# Nanobody design against an AMP-binding enzyme C-terminal domain

Charged and polar groups are costly to bury, because a binder must replace the water they lose. This site, on an AMP-binding enzyme C-terminal domain-containing protein from Pseudomonadota, poses that problem across helices, strands and loops that mix acidic, basic and nonpolar side chains. All structures and binding effects here are computed, not measured.

Target sequence: MIISGGYNVYPKEVEDILNELNQIDETAVFGIPDNDLGERVAAAIVMVKNEQFNQVEIETFVNNKLARYKQPRRYVVLDSLPRNTMGKVQKNELRSKFSRP

Starting nanobody (VHH): QVQLQESGGGLVEAGGSLRLSCLGSGLISSMQQLGWFRQAPGKEREFVASIRWKSGVTNYADSVKGRFTISRDNAKNTVYLQMSSLKPEDTAVYYCAGFGSSGDEVWGQGTQVTVSS

Folding the sequences together gives this model.
Amino acid sequence: MIISGGYNVYPKEVEDILNELNQIDETAVFGIPDNDLGERVAAAIVMVKNEQFNQVEIETFVNNKLARYKQPRRYVVLDSLPRNTMGKVQKNELRSKFSRP
Amino acid sequence: QVQLQESGGGLVEAGGSLRLSCLGSGLISSMQQLGWFRQAPGKEREFVASIRWKSGVTNYADSVKGRFTISRDNAKNTVYLQMSSLKPEDTAVYYCAGFGSSGDEVWGQGTQVTVSS
């Protein structure tokens, strides 16, 4: 759970919406520190091979489906998500890497 | 919301082949990675193979590389495990599982594979 501007944001809800996009292979939603909000919503995106990342296109899709406070305020593009040997995504590594501007 | 159902298990002689199926229902794309795991009596559940649902990128445990092939058919919401050159040590209950990014995971009920010597 992310607390952004006093609102509860559940990463799974945001991830489920992003995963409706066929150009996204996998995504992970996490909170990063924000001076105004406490936390802001961030999304790590892995694109399907030969698909180009287009932030405006993704944001337009998300804006039709999620309230503004739930929407990612930062997108980062990765070749793969960090996973443990059981296949579980390691969001602590994402937060550590991207908690800085 | 996502449910997984395995099928195709059974008794097979060493050196034989078997194909497992995992039928998914619900929003299977929310399970960004699907995979097969197995558990032999008295042992911990272990990873066998995985596939990313959208891209088809695969990964295998060393113990099964070259003998097992994971695949999927997006239109049928199905993941497969083709097993060949089976050994008695492959005897286990095989589970299909799916993983999202927020600790969400789904497991099937399992299907028994028994490899006789």
């Amino acid at each position: 759970m992310i607390i952004s501007g006093g609102y509860n944001v559940y990463p799974k809800e945001v991830e489920d919406i992003l995963n409706e996009l066929n150009q996204i292979d996998e995504t992970a939603v996490f909170g990063i520190p924000d001076n105004d909000l406490g936390e802001r919503v961030a999304a790590a995106i892995v694109m399907v091979k030969n698909e180009q990342f287009n932030q405006v296109e993704i944001e337009t899709f998300v804006n039709n489906k999620l309230a503004r406070y739930k929407q990612p305020r930062r997108y980062v593009v990765l070749d793969s998500l960090p996973r443990n040997t059981m296949g579980k995504v390691q969001k602590n590594e994402l937060r550590s890497k991207f908690s800085r501007p | 919301q996502v449910q997984l159902q395995e099928s195709g298990g059974g008794l097979v002689e060493a050196g034989g082949s078997l194909r497992l199926s995992c039928l998914g229902s619900g929003l299977i794309s929310s399970m960004q990675q699907l995979g097969w795991f197995r558990q032999a009596p008295g042992k911990e559940r272990e990873f066998v193979a995985s596939i990313r649902w959208k891209s088809g990128v695969t990964n295998y445990a060393d113990s099964v590389k070259g003998r097992f092939t994971i695949s999927r058919d997006n239109a049928k919401n199905t993941v497969y495990l083709q097993m060949s050159s089976l050994k008695p040590e492959d005897t286990a209950v095989y589970y299909c599982a799916g993983f999202g990014s927020s600790g969400d995971e789904v497991w099937g009920q399992g299907t028994q594979v028994t490899v006789s010597s």

Residues are numbered sequentially along each chain, without an antibody numbering scheme. Each variant is built on and compared with the parent sequence, the best design up to that point. Substitutions are always in the binder.

## 1. S29Q + S102T

S29Q + S102T is expected to reduce affinity sharply. Position 29, in CDR1, has no stable target contact with either side chain. In CDR3, Thr102 keeps serine's packing against target Lys12 and its hydrogen bonds to Glu15 and Lys91, so the contacts leave the loss unexplained.

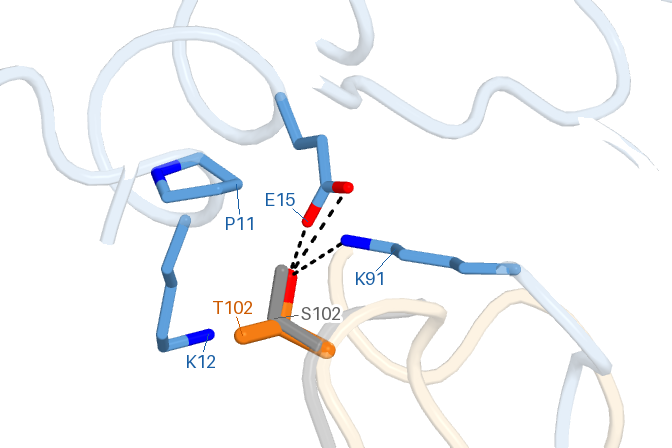
S102T, with the old side chain in gray, the new in orange, and target Pro11, Lys12, Glu15 and Lys91 in blue. Each close-up shows one of several predicted models, with close polar atoms joined by dashes; only those that persist from model to model count as bonds in the text.

## 2. S30P + S102V

A large drop in affinity is expected from S30P + S102V. CDR1 position 30 only grazes the target before and after. Val102 lacks the hydroxyl that bonded to target Glu15 and Lys91, and binder Gln32 loses target Asn19. Lost polar contacts may contribute, though proline could also distort CDR1.

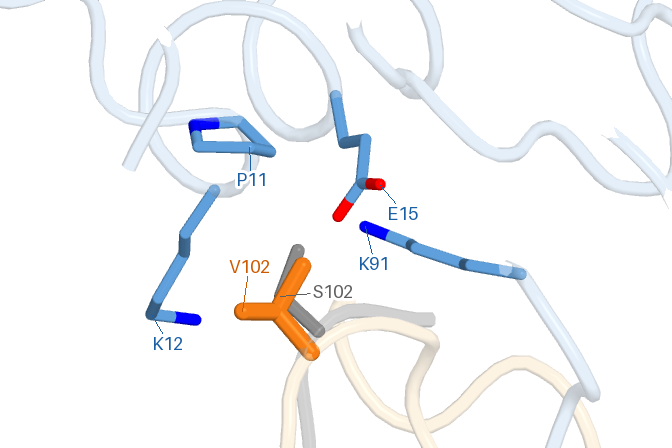
S102V beside target Lys12, Glu15 and Lys91.

## 3. S29D + E105K

S29D + E105K is expected to reduce affinity greatly, and no reliable complex is predicted. Binder Ser29 has no lasting contact to lose, but CDR3 Glu105 forms a salt bridge with target Lys88. Reversing that charge plausibly turns attraction into repulsion.

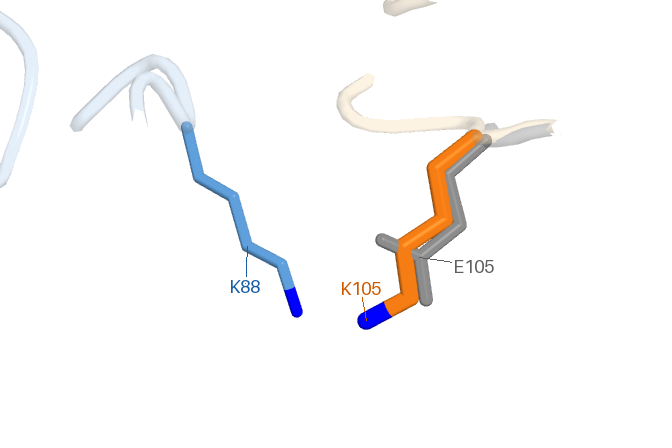
E105K near target Lys88, with the variant overlaid on the parent's pose.

## 4. S29G + S102Y

With S29G + S102Y, expected affinity falls steeply and the binding mode becomes uncertain. Tyrosine may be too large for the space binder Ser102 occupies among target Lys12, Glu15 and Lys91, while glycine may loosen CDR1.

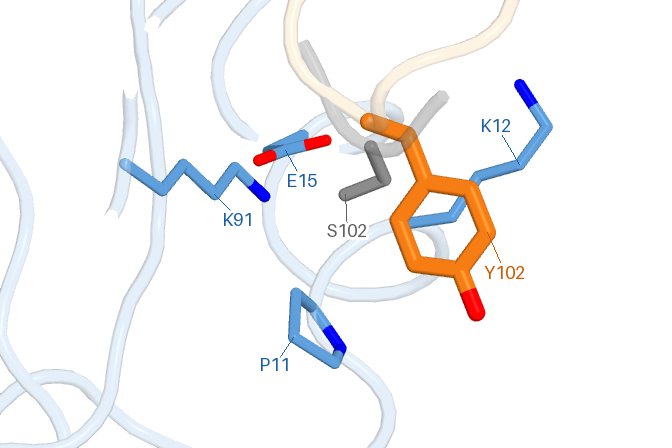
S102Y among target Lys12, Glu15 and Lys91.

## 5. S30D + S102N

S30D + S102N is also expected to reduce affinity severely, with no dependable placement of the binder. Binder Ser30 lies near target Lys12 and Asp16, and the latter could repel an aspartate. Asparagine may not reproduce the hydrogen bonds of binder Ser102. The effects cannot be separated here.

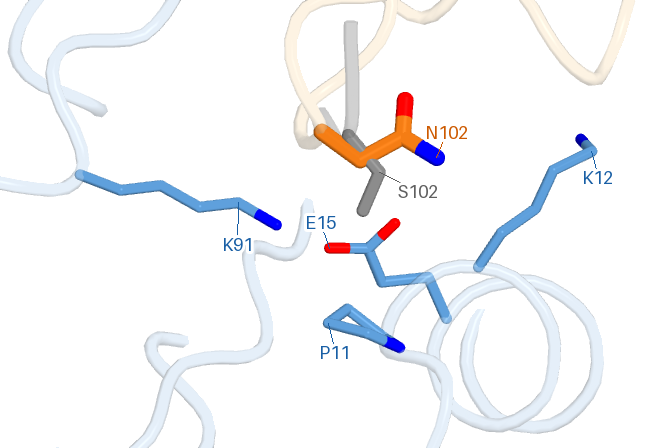
S102N with target Lys12, Glu15 and Lys91.

## 6. K54F + S55N

In CDR2, K54F + S55N is expected to reduce affinity heavily and leaves the pose unresolved. Binder Lys54 hydrogen-bonds to the backbone of target Asn19, Leu21 and Ile24, which a phenyl ring cannot do. Binder Ser55 bonds to target Asp25 through both side chain and backbone, so either change could be costly.

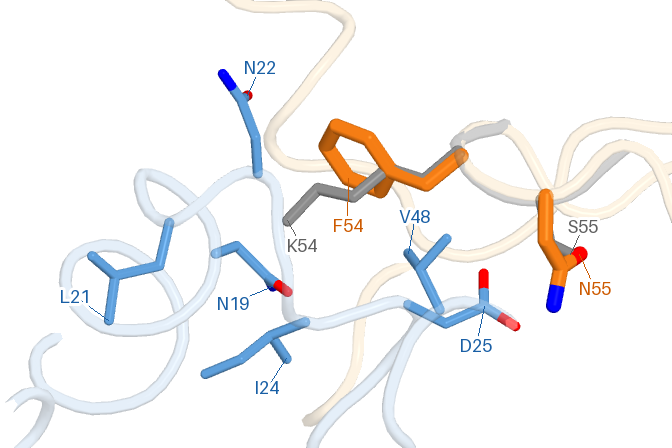
K54F + S55N overlaid on the parent's pose, near target Asn19, Leu21, Ile24 and Asp25.

## 7. S30Q + Q32S

S30Q + Q32S is expected to reduce affinity. In CDR1, Gln30 gains packing against target Asp16. Ser32 still touches target Glu26 and bonds to Arg83, but gives up glutamine's hydrogen bonds to Asn19 and the Thr27 backbone, probably because it is too short.

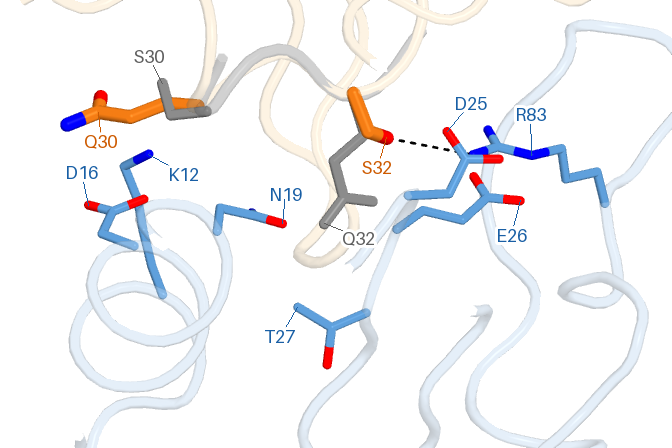
S30Q + Q32S with target Asp16, Asn19, Glu26, Thr27 and Arg83.

## 8. D104P

D104P is expected to enhance affinity, and the variant becomes the parent sequence. CDR3 Asp104 forms a salt bridge with target Lys12, whereas Pro104 only brushes target Met86. The interface shifts: binder Gln32 trades target Asn19 for Arg83, and binder Gln33 moves from target Arg83 to Glu26. Proline restricts the backbone and may hold CDR3 in a useful shape, outweighing the lost ion pair.

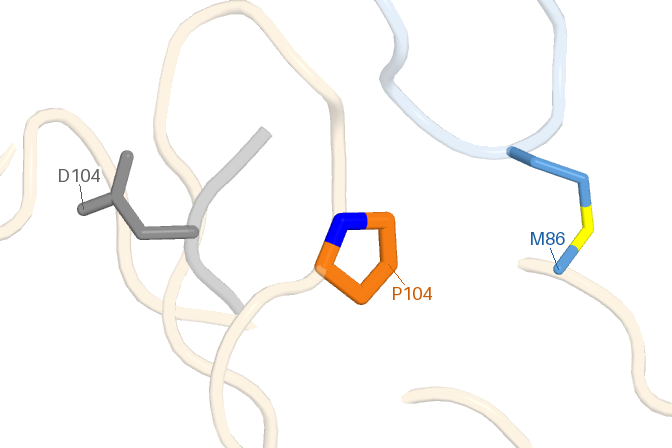
D104P near target Met86, with the old binder overlaid on the new pose.

## 9. S102N

On its own, S102N is expected to leave affinity essentially unchanged, and it is not kept. In this parent, binder Ser102 merely skims target Lys88, and asparagine skims Lys88 and Lys91, so little is at stake. Because the parent differs, this does not settle which substitution mattered in variant 5.

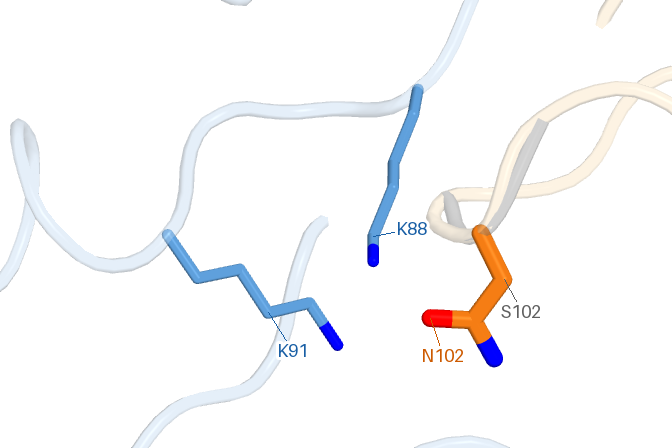
S102N near target Lys88 and Lys91.

## 10. S55Y

Affinity is expected to fall sharply with S55Y. Binder Tyr55 packs against target Lys49 but loses serine's side-chain and backbone hydrogen bonds to target Asp25. The ring probably cannot fit where a small hydroxyl meets that carboxylate.

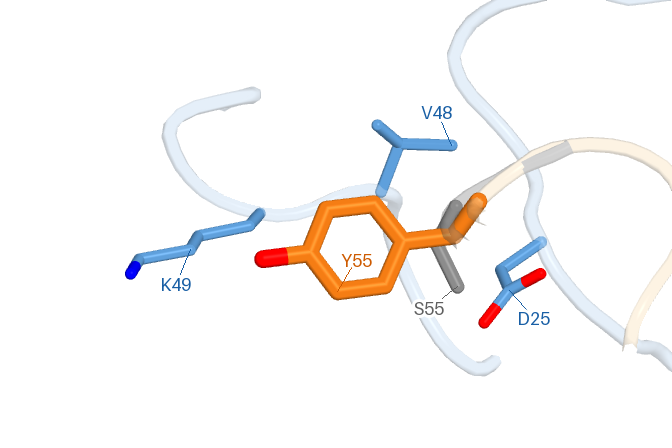
S55Y with target Asp25, Val48 and Lys49.

## 11. F99P

F99P is expected to reduce affinity. Both side chains at this CDR3 position rest against target Gly87, but neighboring binder Gly100 loses its backbone hydrogen bond to target Arg83, and binder Gln32 returns from Arg83 to Asn19. Proline may bend the loop unfavorably here, and it offers less nonpolar surface.

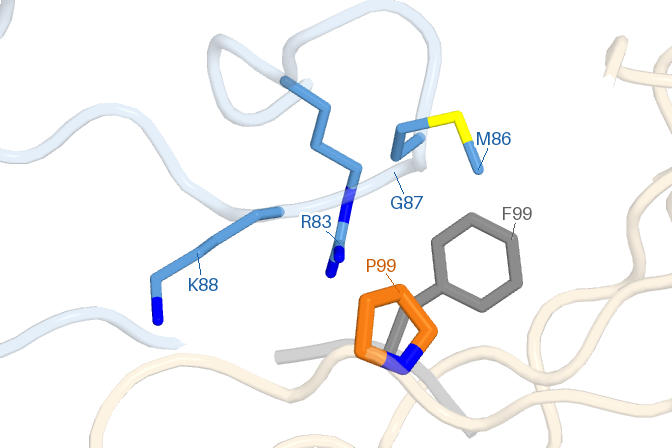
F99P near target Arg83 and Gly87, with the old binder overlaid on the new pose.

## 12. Q33Y + S102E

For Q33Y + S102E, the expectation is a large reduction in affinity. In CDR1, Tyr33 exchanges glutamine's hydrogen bond to target Glu26 for packing on Arg83. Binder Glu102 gains salt bridges to target Lys88 and Lys91, while binder Ser55 loses its backbone bond to target Asp25. The new ion pairs may not repay the cost of shedding water, or the ring may crowd the interface.

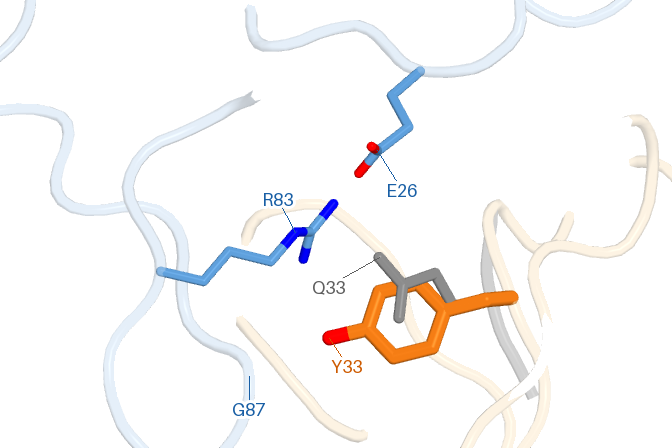
Q33Y with target Glu26, Arg83 and Gly87.

## 13. Q33L + R52F

Q33L + R52F is expected to enhance affinity, and both substitutions are carried forward. Binder Leu33 gives up the hydrogen bond to target Glu26 and packs against Arg83. In CDR2, Phe52 replaces arginine's salt bridges to target Asp25 and Glu26 with packing on Glu26. Binder Leu27 now meets target Asp16, and binder Gln32 regains target Asn19.

Nonpolar groups can cover the carbon stems of charged side chains while leaving the tips hydrated, which may explain the gain. Neither substitution can be credited alone.

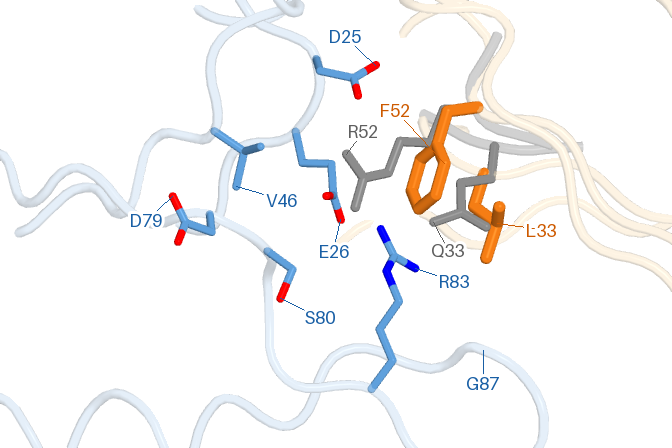
Q33L + R52F with target Asp25, Glu26 and Arg83.

## 14. F99Y

Adding a hydroxyl through F99Y is expected to reduce affinity. Binder Tyr99 retains phenylalanine's packing on target Met86 and Gly87, adds packing on Lys88, and hydrogen-bonds to the Met86 backbone. These contacts do not account for the decline, although partly burying the hydroxyl may carry a cost.

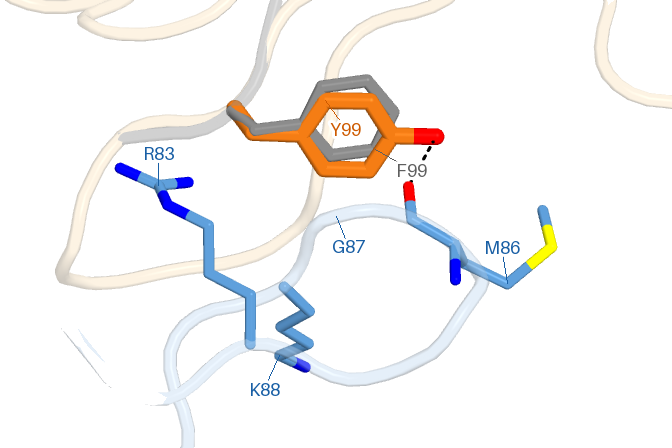
F99Y beside target Met86, Gly87 and Lys88.

## 15. S101I

S101I is expected to reduce affinity drastically, with no trustworthy pose. CDR3 Ser101 hydrogen-bonds to the backbone of target Thr27, packs against Ala28 and Val89, and bonds to Lys91 through its own backbone. Isoleucine removes the hydroxyl and adds bulk to what appears to be a tight recess.

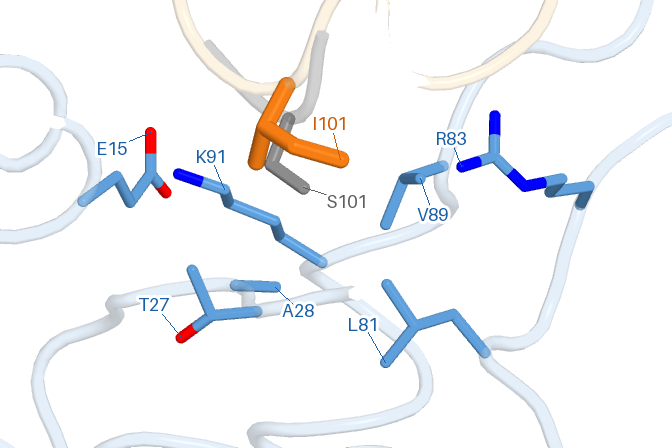
S101I among target Thr27, Ala28, Val89 and Lys91.

## 16. Q32Y + K54R

A major loss of affinity is expected for Q32Y + K54R, and the binder's position is uncertain. Binder Gln32 bonds to target Asn19 and the Thr27 backbone, while binder Lys54 bonds to the target backbone at Asn19, Leu21 and Ile24. Arginine keeps the charge, but its broad, flat tip may fit poorly, as may tyrosine in place of the slender amide.

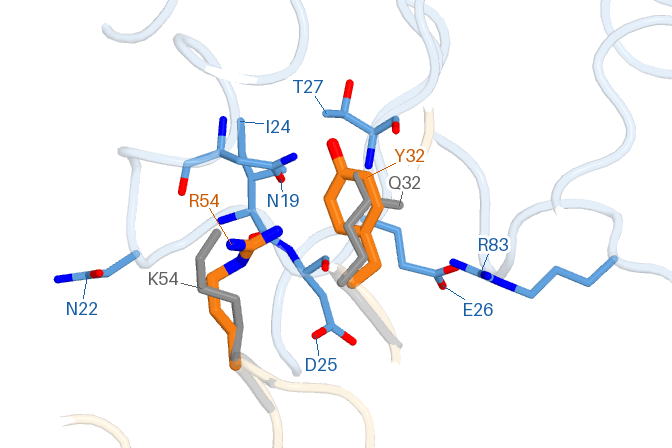
Q32Y + K54R overlaid on the parent's pose, near target Asn19, Ile24 and Thr27.

## 17. S101L

S101L is expected to reduce affinity greatly, and no convincing complex emerges. Leucine branches farther from the backbone than isoleucine, but it is equally large and its side chain cannot replace serine's hydrogen bond to target Thr27.

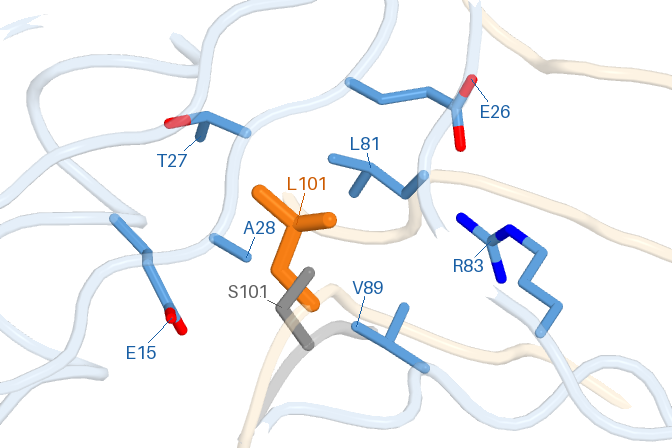
S101L overlaid on the parent's pose, near target Thr27, Ala28 and Val89.

## 18. S101Y

Expected affinity drops steeply with S101Y, again without a reliable pose. Tyrosine has a hydroxyl, but carries it beyond a ring that is probably too large for serine's place against target Ala28 and Val89.

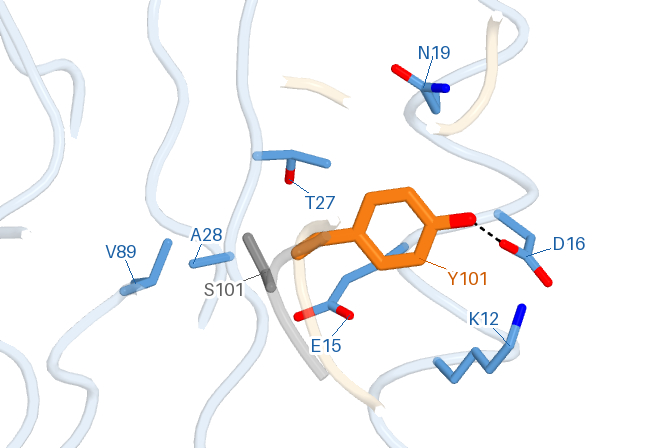
S101Y with target Thr27, Ala28 and Val89.

## 19. S101T

S101T is expected to reduce affinity sharply. Binder Thr101 keeps the hydrogen bond to the target Thr27 backbone and the packing on Ala28 and Val89, and it bonds to Glu15. However, its backbone bond to target Lys91 is lost. Even an extra methyl group seems to displace the loop, suggesting that size is the shared problem at this position.

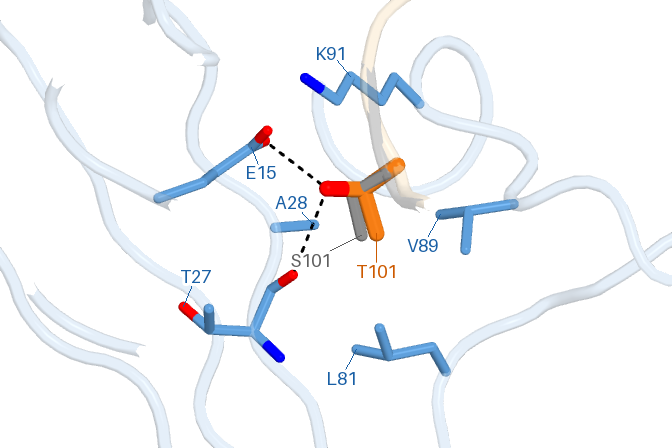
S101T with target Glu15, Thr27, Ala28, Val89 and Lys91.

## The resulting design

The best design is variant 13, which carries Q33L + R52F + D104P. Its interface is predicted with confidence, and its expected affinity is far higher than that of the starting nanobody.

Final sequence: QVQLQESGGGLVEAGGSLRLSCLGSGLISSMQLLGWFRQAPGKEREFVASIFWKSGVTNYADSVKGRFTISRDNAKNTVYLQMSSLKPEDTAVYYCAGFGSSGPEVWGQGTQVTVSS

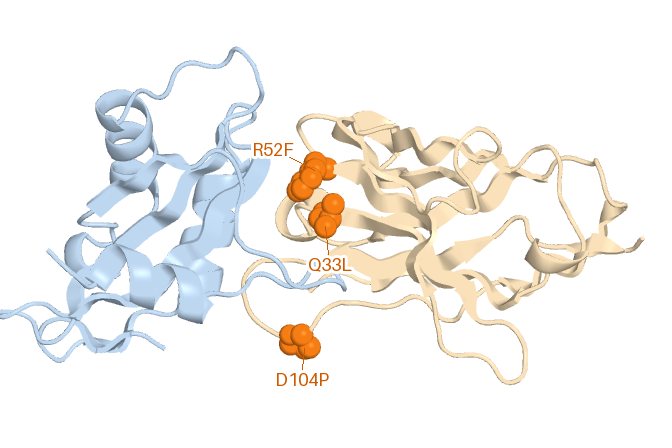
The final complex, with the target in pale blue, the binder in pale orange, and side chains changed from the start as orange spheres.

## What the predictions favor

The predictions favor compact, well-matched polar anchors. Binder Ser101 needs to stay small to fit against target Thr27, Ala28 and Val89, and binder Ser55 suits target Asp25. Binder Lys54 reaches the target backbone around Asn19 to Ile24, and binder Gln32 bridges target Asn19 and Thr27, though both were only replaced alongside other changes. Binder Ser102 again bonds to target Glu15 and Lys91 in the final model.

Around these anchors, the models prefer nonpolar packing. Binder Leu33 and Phe52, favored as a pair, lie against target Arg83 and Glu26. Binder Phe99 and framework residues Phe37 and Trp107 cover target Met86. Proline is favored at binder position 104.

The changes to avoid are enlarging binder positions 55 or 101, placing proline or tyrosine at 99 and, less certainly, reversing the charge at 105. Salt bridges are a poor guide on this charged surface, since both variants expected to enhance affinity give them up.